The target was an ESAT-6-like protein from Oscillospiraceae, possibly a single domain of the full protein.

Target sequence: MAQFEIRPMEMEQTAREIDAKINEWQASVNRLYQYVSELDTMWEGDANDAFNKTFAADRSKYNSLANLMDEYKNAILKAAQEYKIADSESAKKISNT

The site lay along two helical stretches of the target, D19 to S37 and A56 to N74, where many polar and charged side chains sit among a few hydrophobic ones. The binder was a nanobody, numbered here sequentially along the chain rather than by an antibody scheme.

Starting design: QVQLQESGGGLVQAGDSLRLSCTTSGSTFSRLIMGWFRQAPGEEREFGASINQRGGTNYADSVKGRFTISRDNAKNTVYLQMNSLKAEDTAVYYCAAAFFYAGAKAELYDYWGQGTQVTVSS

Here is the predicted structure of the unmutated complex.
């Protein structure tokens, strides 16, 4: 009989890899926003104001993506924990018989 | 969605200390930049302090040396320790969060708490 092999440790490792990629992406976008902030202190006028407004508007899209990726990573961790609990409960059953 | 809940506000006397707390949920806290803002009646919301993901801090000149922002990633909580409080510190204090650099610009913080009242009597 074929059995699904659930590997909570591999799920947790995958979640750590996703987390690391989210962090790398976040750091790159963060540096971009820092440069934009520095430009704003050195550059004035209508062109700079329009640039900053447009750039700020796109920020909410990046926040939504960051939140979604973080939710996905947390869902994997939650699933891994649920498998660990189920496995522990099975071990208790065996030891009681 | 990131959710923020402030606590620790109240009525104190000038010269007293007070610590505000802001607990987060709905995202990995360690990924957030956290900030504290305040708003007195009839005034615009004013930057107080921020702390980035690596613990780097930034303070408004009006609170520098008196206020300390800190974070505890294990408790998903950011703190504002307010020392040597003055009547002009009376305001509603808001916790704010962002995934990306925001500095002192309130419009760059994407998530906000409900606020907690701090009142400093003379």
């Amino acid at each position: 009989m074929a059995q699904f092999e659930i590997r909570p440790m591999e799920m947790e490792q995958t979640a750590r890899e996703i987390d690391a990629k989210i962090n790398e992406w976040q750091a790159s976008v963060n540096r971009l926003y820092q440069y934009v902030s520095e430009l704003d202190t050195m550059w004035e006028g209508d062109a700079n104001d329009a640039f900053n407004k447009t750039f700020a508007a796109d920020r909410s899209k990046y926040n939504s993506l960051a939140n979604l990726m973080d939710e996905y990573k947390n869902a994997i961790l939650k699933a891994a924990q649920e498998y660990k609990i189920a496995d522990s409960e099975s071990a208790k059953k065996i030891s009681n018989t | 969605q990131v959710q923020l809940q402030e606590s620790g506000g109240g009525l104190v006397q000038a010269g007293d200390s007070l610590r505000l707390s802001c607990t987060t949920s709905g995202s990995t806290f360690s990924r957030l930049i956290m900030g504290w803002f305040r708003q007195a009646p009839g005034e615009e919301r004013e930057f107080g302090a921020s702390i980035n993901q690596r613990g780097g801090t930034n303070y408004a000149d009006s609170v520098k040396g008196r206020f300390t922002i800190s974070r505890d990633n294990a408790k998903n909580t950011v703190y504002l320790q307010m020392n040597s409080l003055k009547a002009e510190d009376t305001a509603v204090y808001y916790c704010a969060a962002a995934f990306f650099y925001a500095g002192a610009k309130a419009e760059l913080y994407d998530y906000w708490g409900q606020g907690t009242q701090v009142t400093v009597s003379s």

All structures and effects on binding described here were computed, and none was tested experimentally. Each variant was built on and compared with the working design, the best one up to that point. At first this was the starting design, which could not be placed on the target with confidence.

After the substitution of T to R at position 28, in CDR1, the binder was predicted to hold the target about as tightly as the working design did. R28 only grazed the target's D70. Arginine can pair with aspartate, but no such bond appeared, and the substitution was not kept.

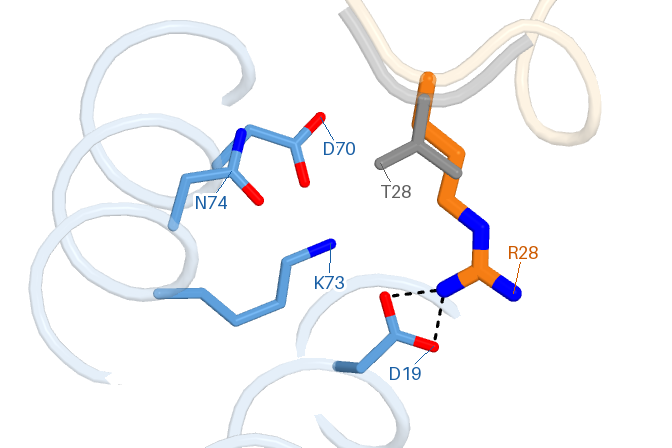
T to R at position 28, with the old side chain in gray, the new one in orange and the target's D19, D70, K73 and N74 in blue. Only one of the repeated predictions is pictured each time, with dashes for its possible hydrogen bonds; the text counts only contacts that most of the models share.

Changing G to N at position 26 in CDR1 and F to L at position 99 in CDR3 did not appreciably alter predicted affinity. The pair added a polar side chain to one loop and removed an aromatic ring from the other. The binder still lacked a reliable pose, and neither change was retained.

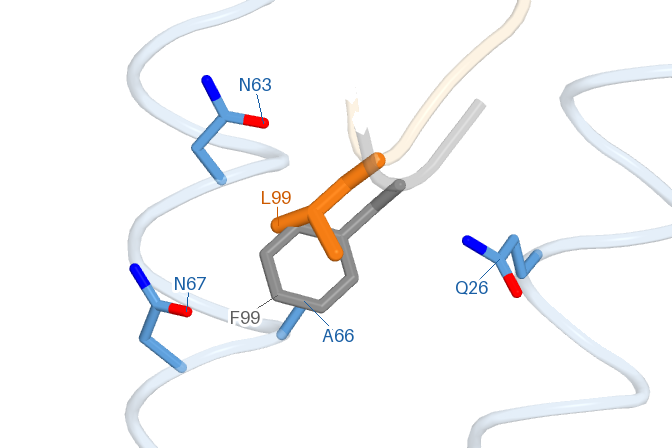
F to L at position 99, with the target's Q26, N63, A66 and N67.

Substituting R to T at position 31, in CDR1, was expected to make binding weaker. A long, positive side chain became a short, neutral one, but with both poses uncertain, no particular contact could account for the loss. R31 stayed.

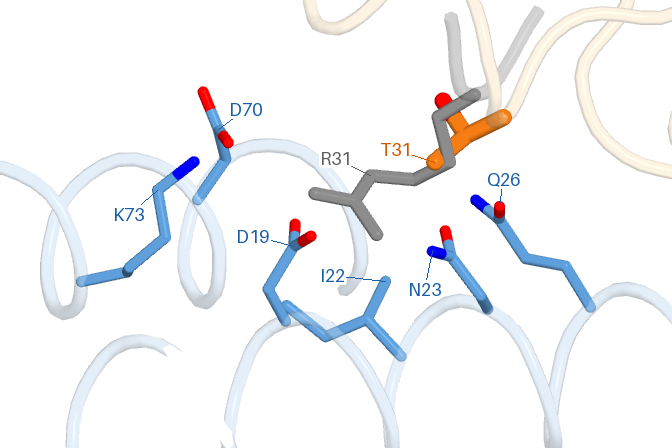
R to T at position 31, with target residues including D19, I22, Q26 and D70.

Introducing F to Y at position 100 and Y to L at position 101, both in CDR3, decreased predicted affinity. The first ring gained a hydroxyl and the second gave way to an aliphatic side chain. No dependable pose emerged to show which mattered, and both were dropped.

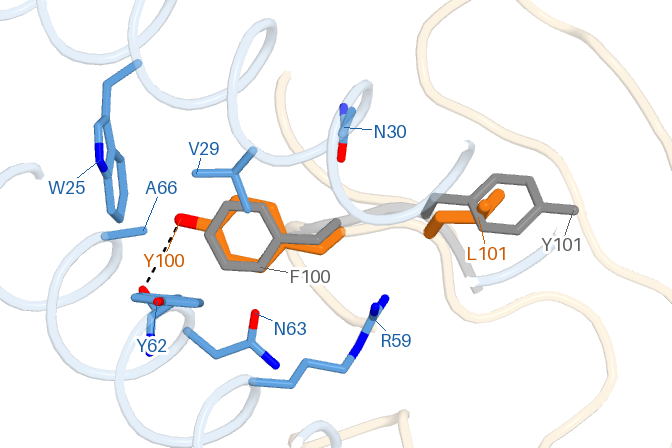
F to Y at position 100 and Y to L at position 101, with target residues including W25, V29, N30 and Y62.

With L to E at position 108 and Y to L at position 111, also in CDR3, the modelled binder held on more loosely than the working design. The loop gained a negative charge and lost an aromatic ring. Its placement remained unresolved, leaving the result unexplained, and the pair was discarded.

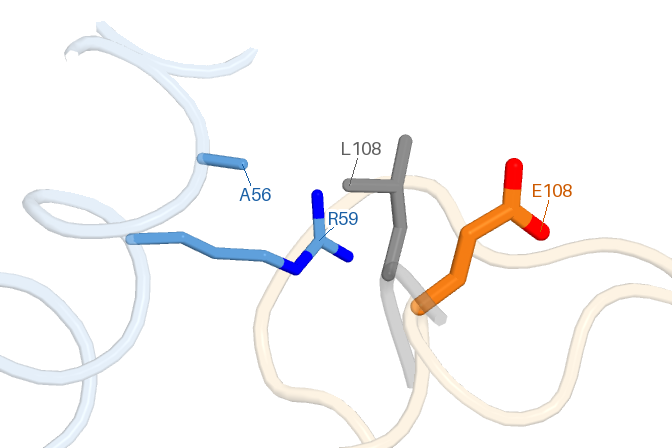
L to E at position 108, with the target's A56 and R59.

The combination of R to Y at position 31 and D to Q at position 110, in CDR3, left computed affinity about where it was. Removing a positive and a negative charge together did not settle the binder on the target, and the working design stood.

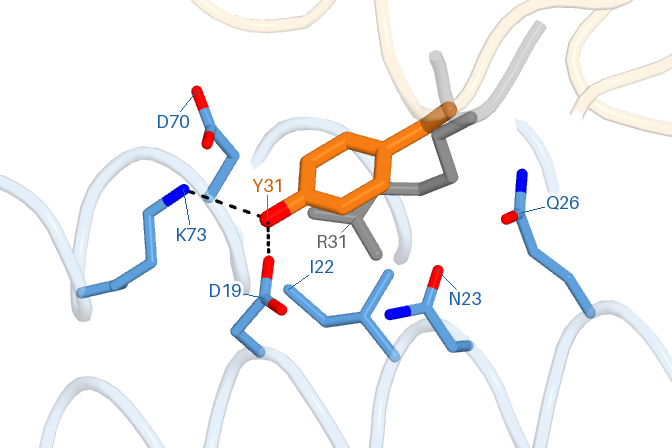
R to Y at position 31, with target residues including D19, N23, Q26 and D70.

Adding F to V at position 99 and L to S at position 108 was predicted to weaken binding. Both shrank hydrophobic side chains in CDR3, perhaps leaving less surface to bury, although there was no trustworthy pose to check this against. Neither was kept.

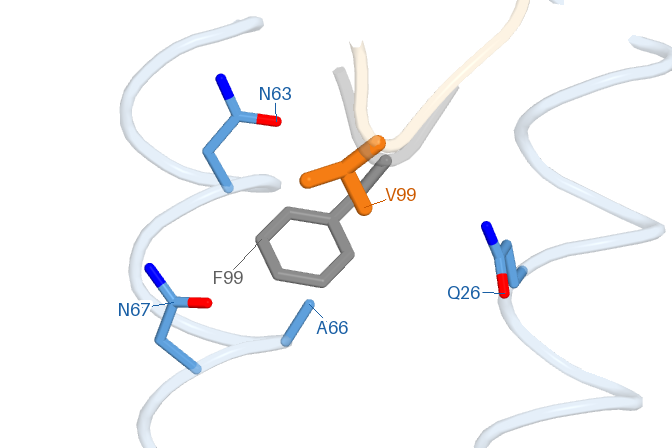
F to V at position 99, with the target's Q26, N63, A66 and N67.

Introducing R to H at position 31 and Y to N at position 101 increased predicted affinity, and the binder now took up a defined pose. H31 hydrogen-bonded to the target's D19 and D70, rested against I22 and reached Q26 through its backbone. N101 packed against and hydrogen-bonded to the target's N30, with backbone bonds to N30 and R59.

Histidine and asparagine are compact and can both donate and accept hydrogen bonds, which plausibly suited this polar surface. Since they arrived together, neither could be credited alone. This variant became the working design.

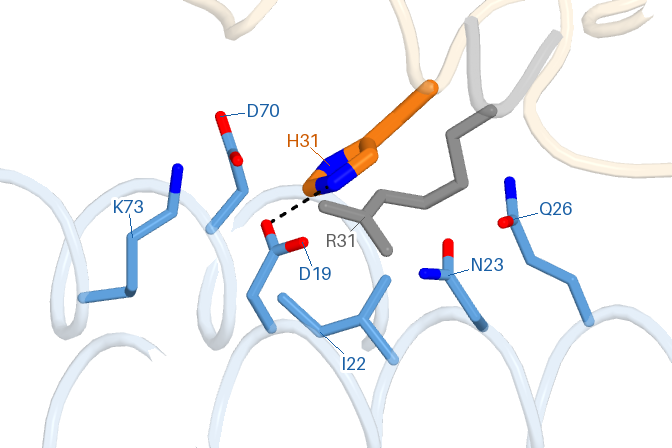
R to H at position 31, with target residues including D19, I22, Q26 and D70.

After F to Y at position 99, the binder was predicted to hold the target far more tightly than the working design did. F99 had packed against the target's N63, A66 and N67 and made backbone hydrogen bonds to Q26 and N63. Y99 preserved all of this, extended the packing to D70 and added hydrogen bonds to N67 and D70. Elsewhere, the binder's Q1, V2 and G26 came into contact with N67, while its S27 lost a hydrogen bond to D70.

This substitution was made alone, so the gain could be traced to one added hydroxyl. The likely explanation was that the ring already fitted and its tip lay within reach of polar partners. Y99 was carried forward.

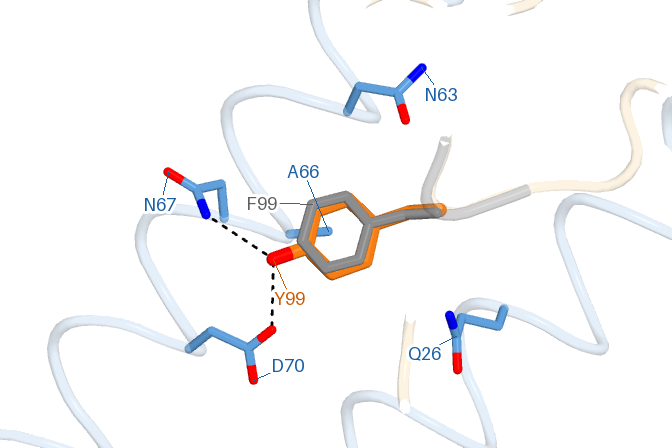
F to Y at position 99, with the target's Q26, N63, A66, N67 and D70.

Changing S to E at position 27, in CDR1, and F to L at position 100 decreased computed affinity. F100 had lain against the target's W25, Q26, V29, Y62 and N63, whereas L100 packed only against V29 and R59, keeping the backbone bond to R59. E27 leaned on the target's N74, which S27 had merely brushed.

The binder's T28 and H31 picked up some contacts, but V2 and G26 lost theirs with the target's N67, and T28 lost its backbone bond to D70. Poorer filling of the hydrophobic patch was one plausible cause, and an added negative charge near D70 was another. Both substitutions were dropped.

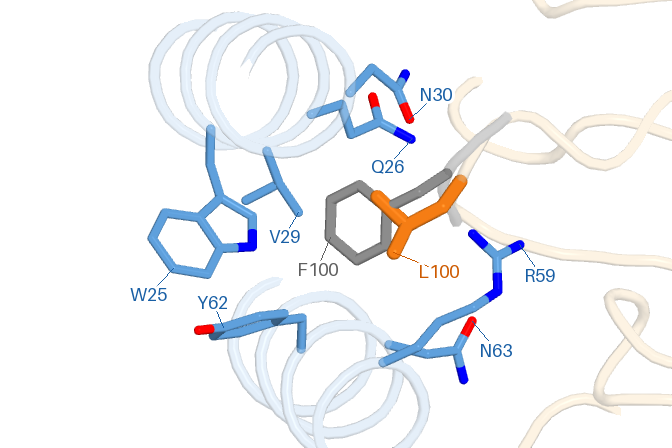
F to L at position 100, with target residues including W25, V29, R59 and Y62.

Adding F to P at position 100 and D to R at position 110 was expected to make binding much weaker. The defined pose disappeared, along with the packing of F100 and the contacts of D110 with the target's S60 and N63. Proline removes the aromatic ring and constrains the backbone, while arginine would bring a long, positive side chain toward the target's R59. Either could have been responsible, and neither was retained.

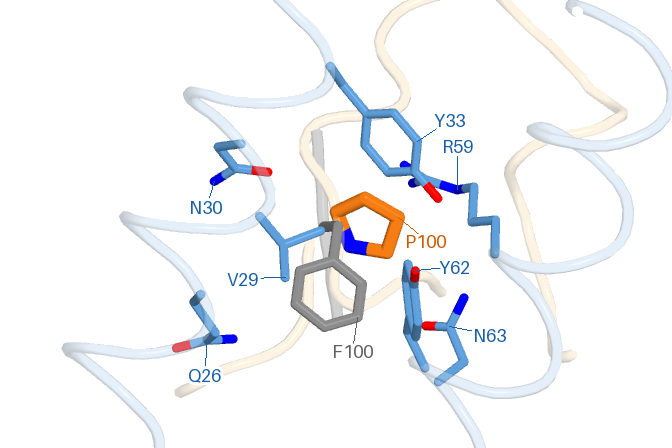
F to P at position 100, with the variant laid onto the earlier design's pose and target residues including V29, R59 and Y62.

Introducing Y to Q at position 99 and L to W at position 108 sharply decreased predicted affinity, and the binder could no longer be placed reliably. Glutamine can form hydrogen bonds but lacks the flat ring that Y99 had laid against the target's N63, A66 and N67. Tryptophan may also have been too bulky where L108 had met the target's R59. The effects could not be separated, and the pair was discarded.

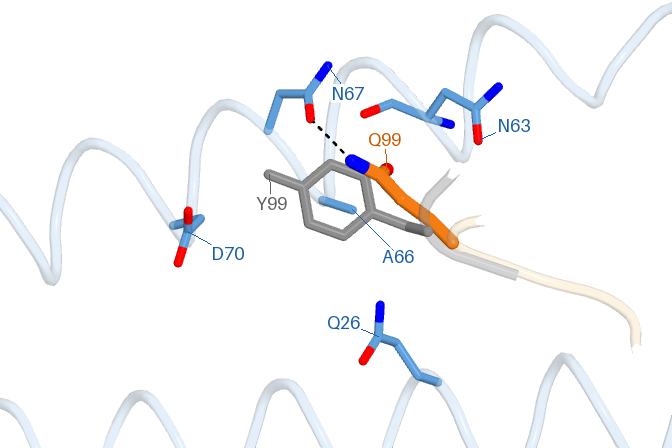
Y to Q at position 99, with the target's Q26, N63, A66, N67 and D70.

With F to W at position 100, the modelled binder held on far more loosely than the working design and had no settled pose. Because this was the only change, it showed that an aromatic side chain was not sufficient here. The space that F100 filled among the target's W25, V29 and Y62 probably could not accept the larger double ring. F100 stayed.

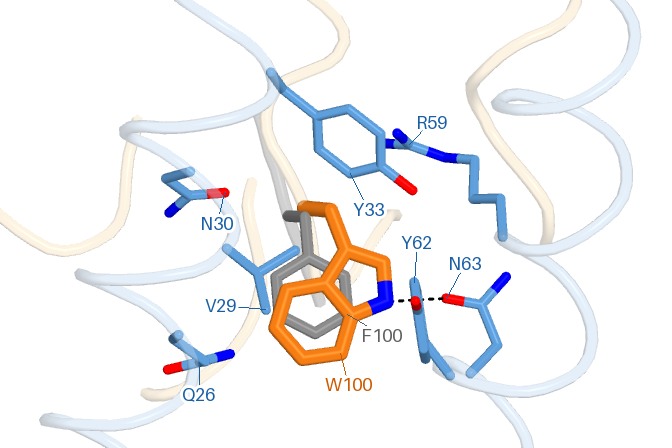
F to W at position 100, with target residues including Q26, V29, R59 and Y62.

The pairing of G to F at position 26 with S to Y at position 27 lowered predicted affinity. G26 had made a backbone hydrogen bond to the target's N67, whereas the backbone of F26 bonded to N74. Y27 packed against N74 and made a backbone bond to K73, where S27 had been only loosely in touch.

Meanwhile, the binder's Q1 and V2 lost the target's N67, and T28 lost its backbone bond to D70. The added bulk appeared to shift CDR1 along the helix, at a cost the new contacts did not repay. Neither ring was kept.

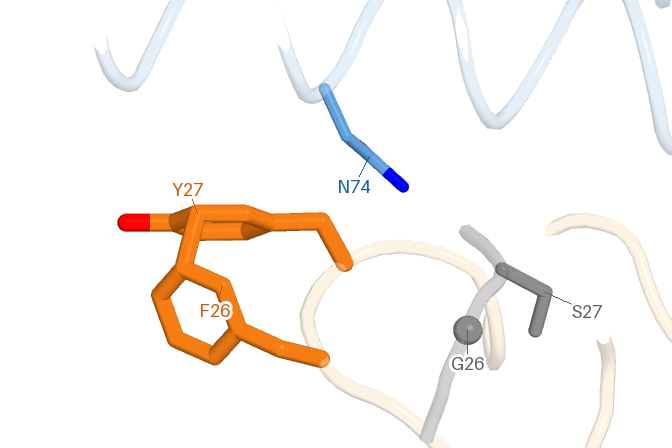
G to F at position 26 and S to Y at position 27, with the old binder laid onto the new pose and the target's N74 drawn.

Substituting T to H at position 28 was predicted to make binding weaker. T28 had hydrogen-bonded to the target's D70, K73 and N74, with its backbone also engaging D70. H28 merely rested against D70, and the binder's Q1, V2 and G26 all lost contact with N67. A short side chain bearing a hydroxyl seemed to suit this close approach to the helix. Arginine had made little difference here, but that comparison predated a defined pose. T28 was retained.

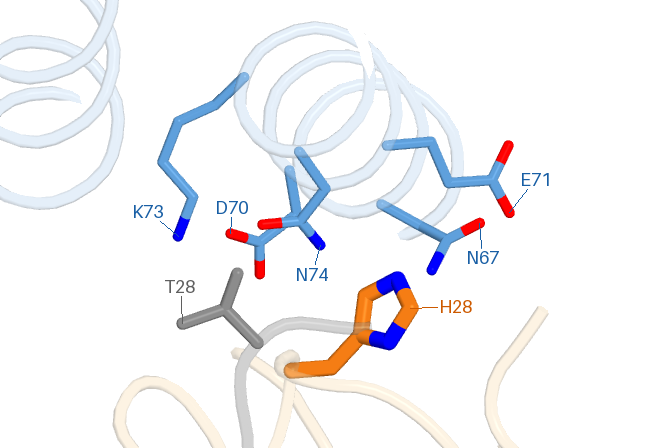
T to H at position 28, with the target's N67, D70, E71, K73 and N74.

Introducing Q to N at position 53, in CDR2, and D to T at position 110 increased predicted affinity. Q53 had scarcely reached the target's Q26, while the shorter N53 hydrogen-bonded to it. D110 had bonded to the target's S60 and packed against S60 and N63. T110 left S60 and both packed against and bonded to N63.

The binder's F100 also gained packing against A66, and L108 met A56 and moved its backbone bond from R59 to N63. These shifts suggested a snugger seat for CDR3, though the gain could not be assigned to either substitution. Both entered the working design.

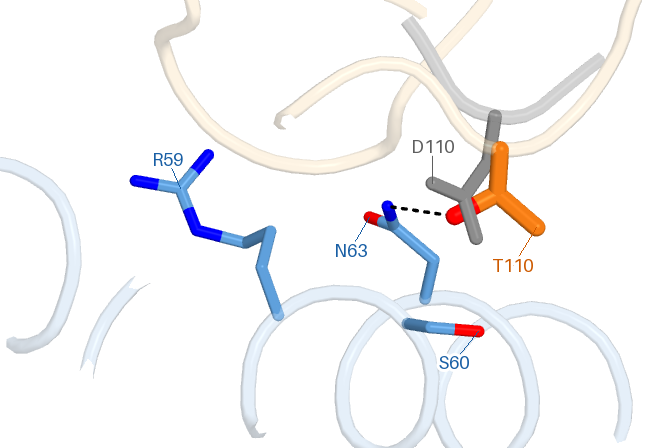
D to T at position 110, with the target's R59, S60 and N63.

After H to Y at position 31 and Y to K at position 99, the binder was expected to hold the target much more loosely than the working design did, and its pose became uncertain. H31 had bridged the target's D19 and D70, and Y99 had bonded to N67 and D70. Tyrosine may have been too large for the first role. Lysine could in principle pair with D70 but offered no ring for packing. Their separate costs were unknown, and both were dropped.

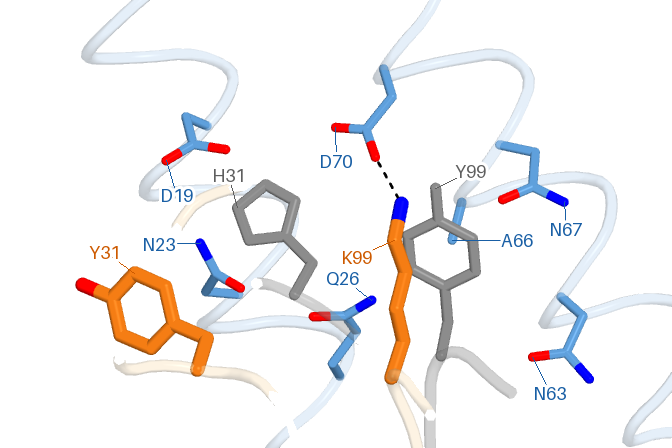
H to Y at position 31 and Y to K at position 99, with target residues including D19, N63, N67 and D70.

The best design overall therefore combined R to H at position 31, Q to N at position 53, F to Y at position 99, Y to N at position 101 and D to T at position 110. It was predicted to bind far better than the starting design, with moderate confidence in the modelled interface.

Final design: QVQLQESGGGLVQAGDSLRLSCTTSGSTFSHLIMGWFRQAPGEEREFGASINNRGGTNYADSVKGRFTISRDNAKNTVYLQMNSLKAEDTAVYYCAAAYFNAGAKAELYTYWGQGTQVTVSS

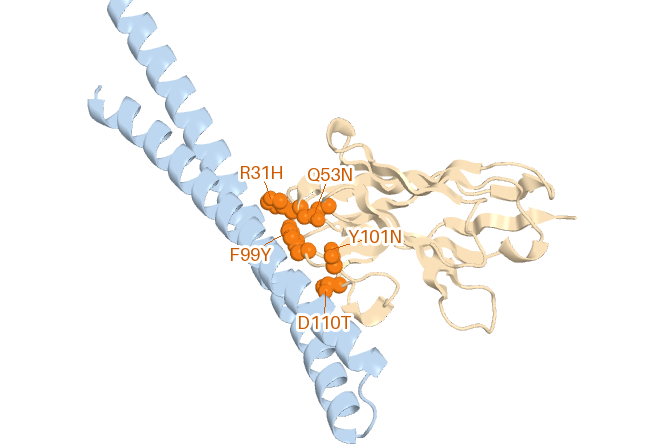
The whole final complex, with the target in pale blue, the binder in pale orange and the side chains that differ from the start as orange spheres.

The predictions favored a binder anchored by neighboring aromatic residues in CDR3. Position 99 did best as tyrosine, packing along the target's N63, A66 and N67 and hydrogen-bonding to N67 and D70. Position 100 did best as phenylalanine, fitted against the target's W25, V29 and Y62. Around this core, the models favored compact polar side chains on the binder: T28 for the target's D70, K73 and N74, H31 for D19 and D70, N53 for Q26, N101 for N30 and T110 for N63. The last four were introduced in pairs, so their individual value remained less certain. The binder's L108 supplied packing against the target's Y33, A56 and R59, and its Y111 against N63.

The predictions argued most directly against tryptophan at binder position 100 and histidine at 28. Paired substitutions also counseled against giving up the ring at 99 or 100, replacing the leucine at 108, or crowding positions 26 and 27 with large side chains. Overall, the models favored closely fitted rings surrounded by short hydrogen-bonding side chains over added bulk or charge.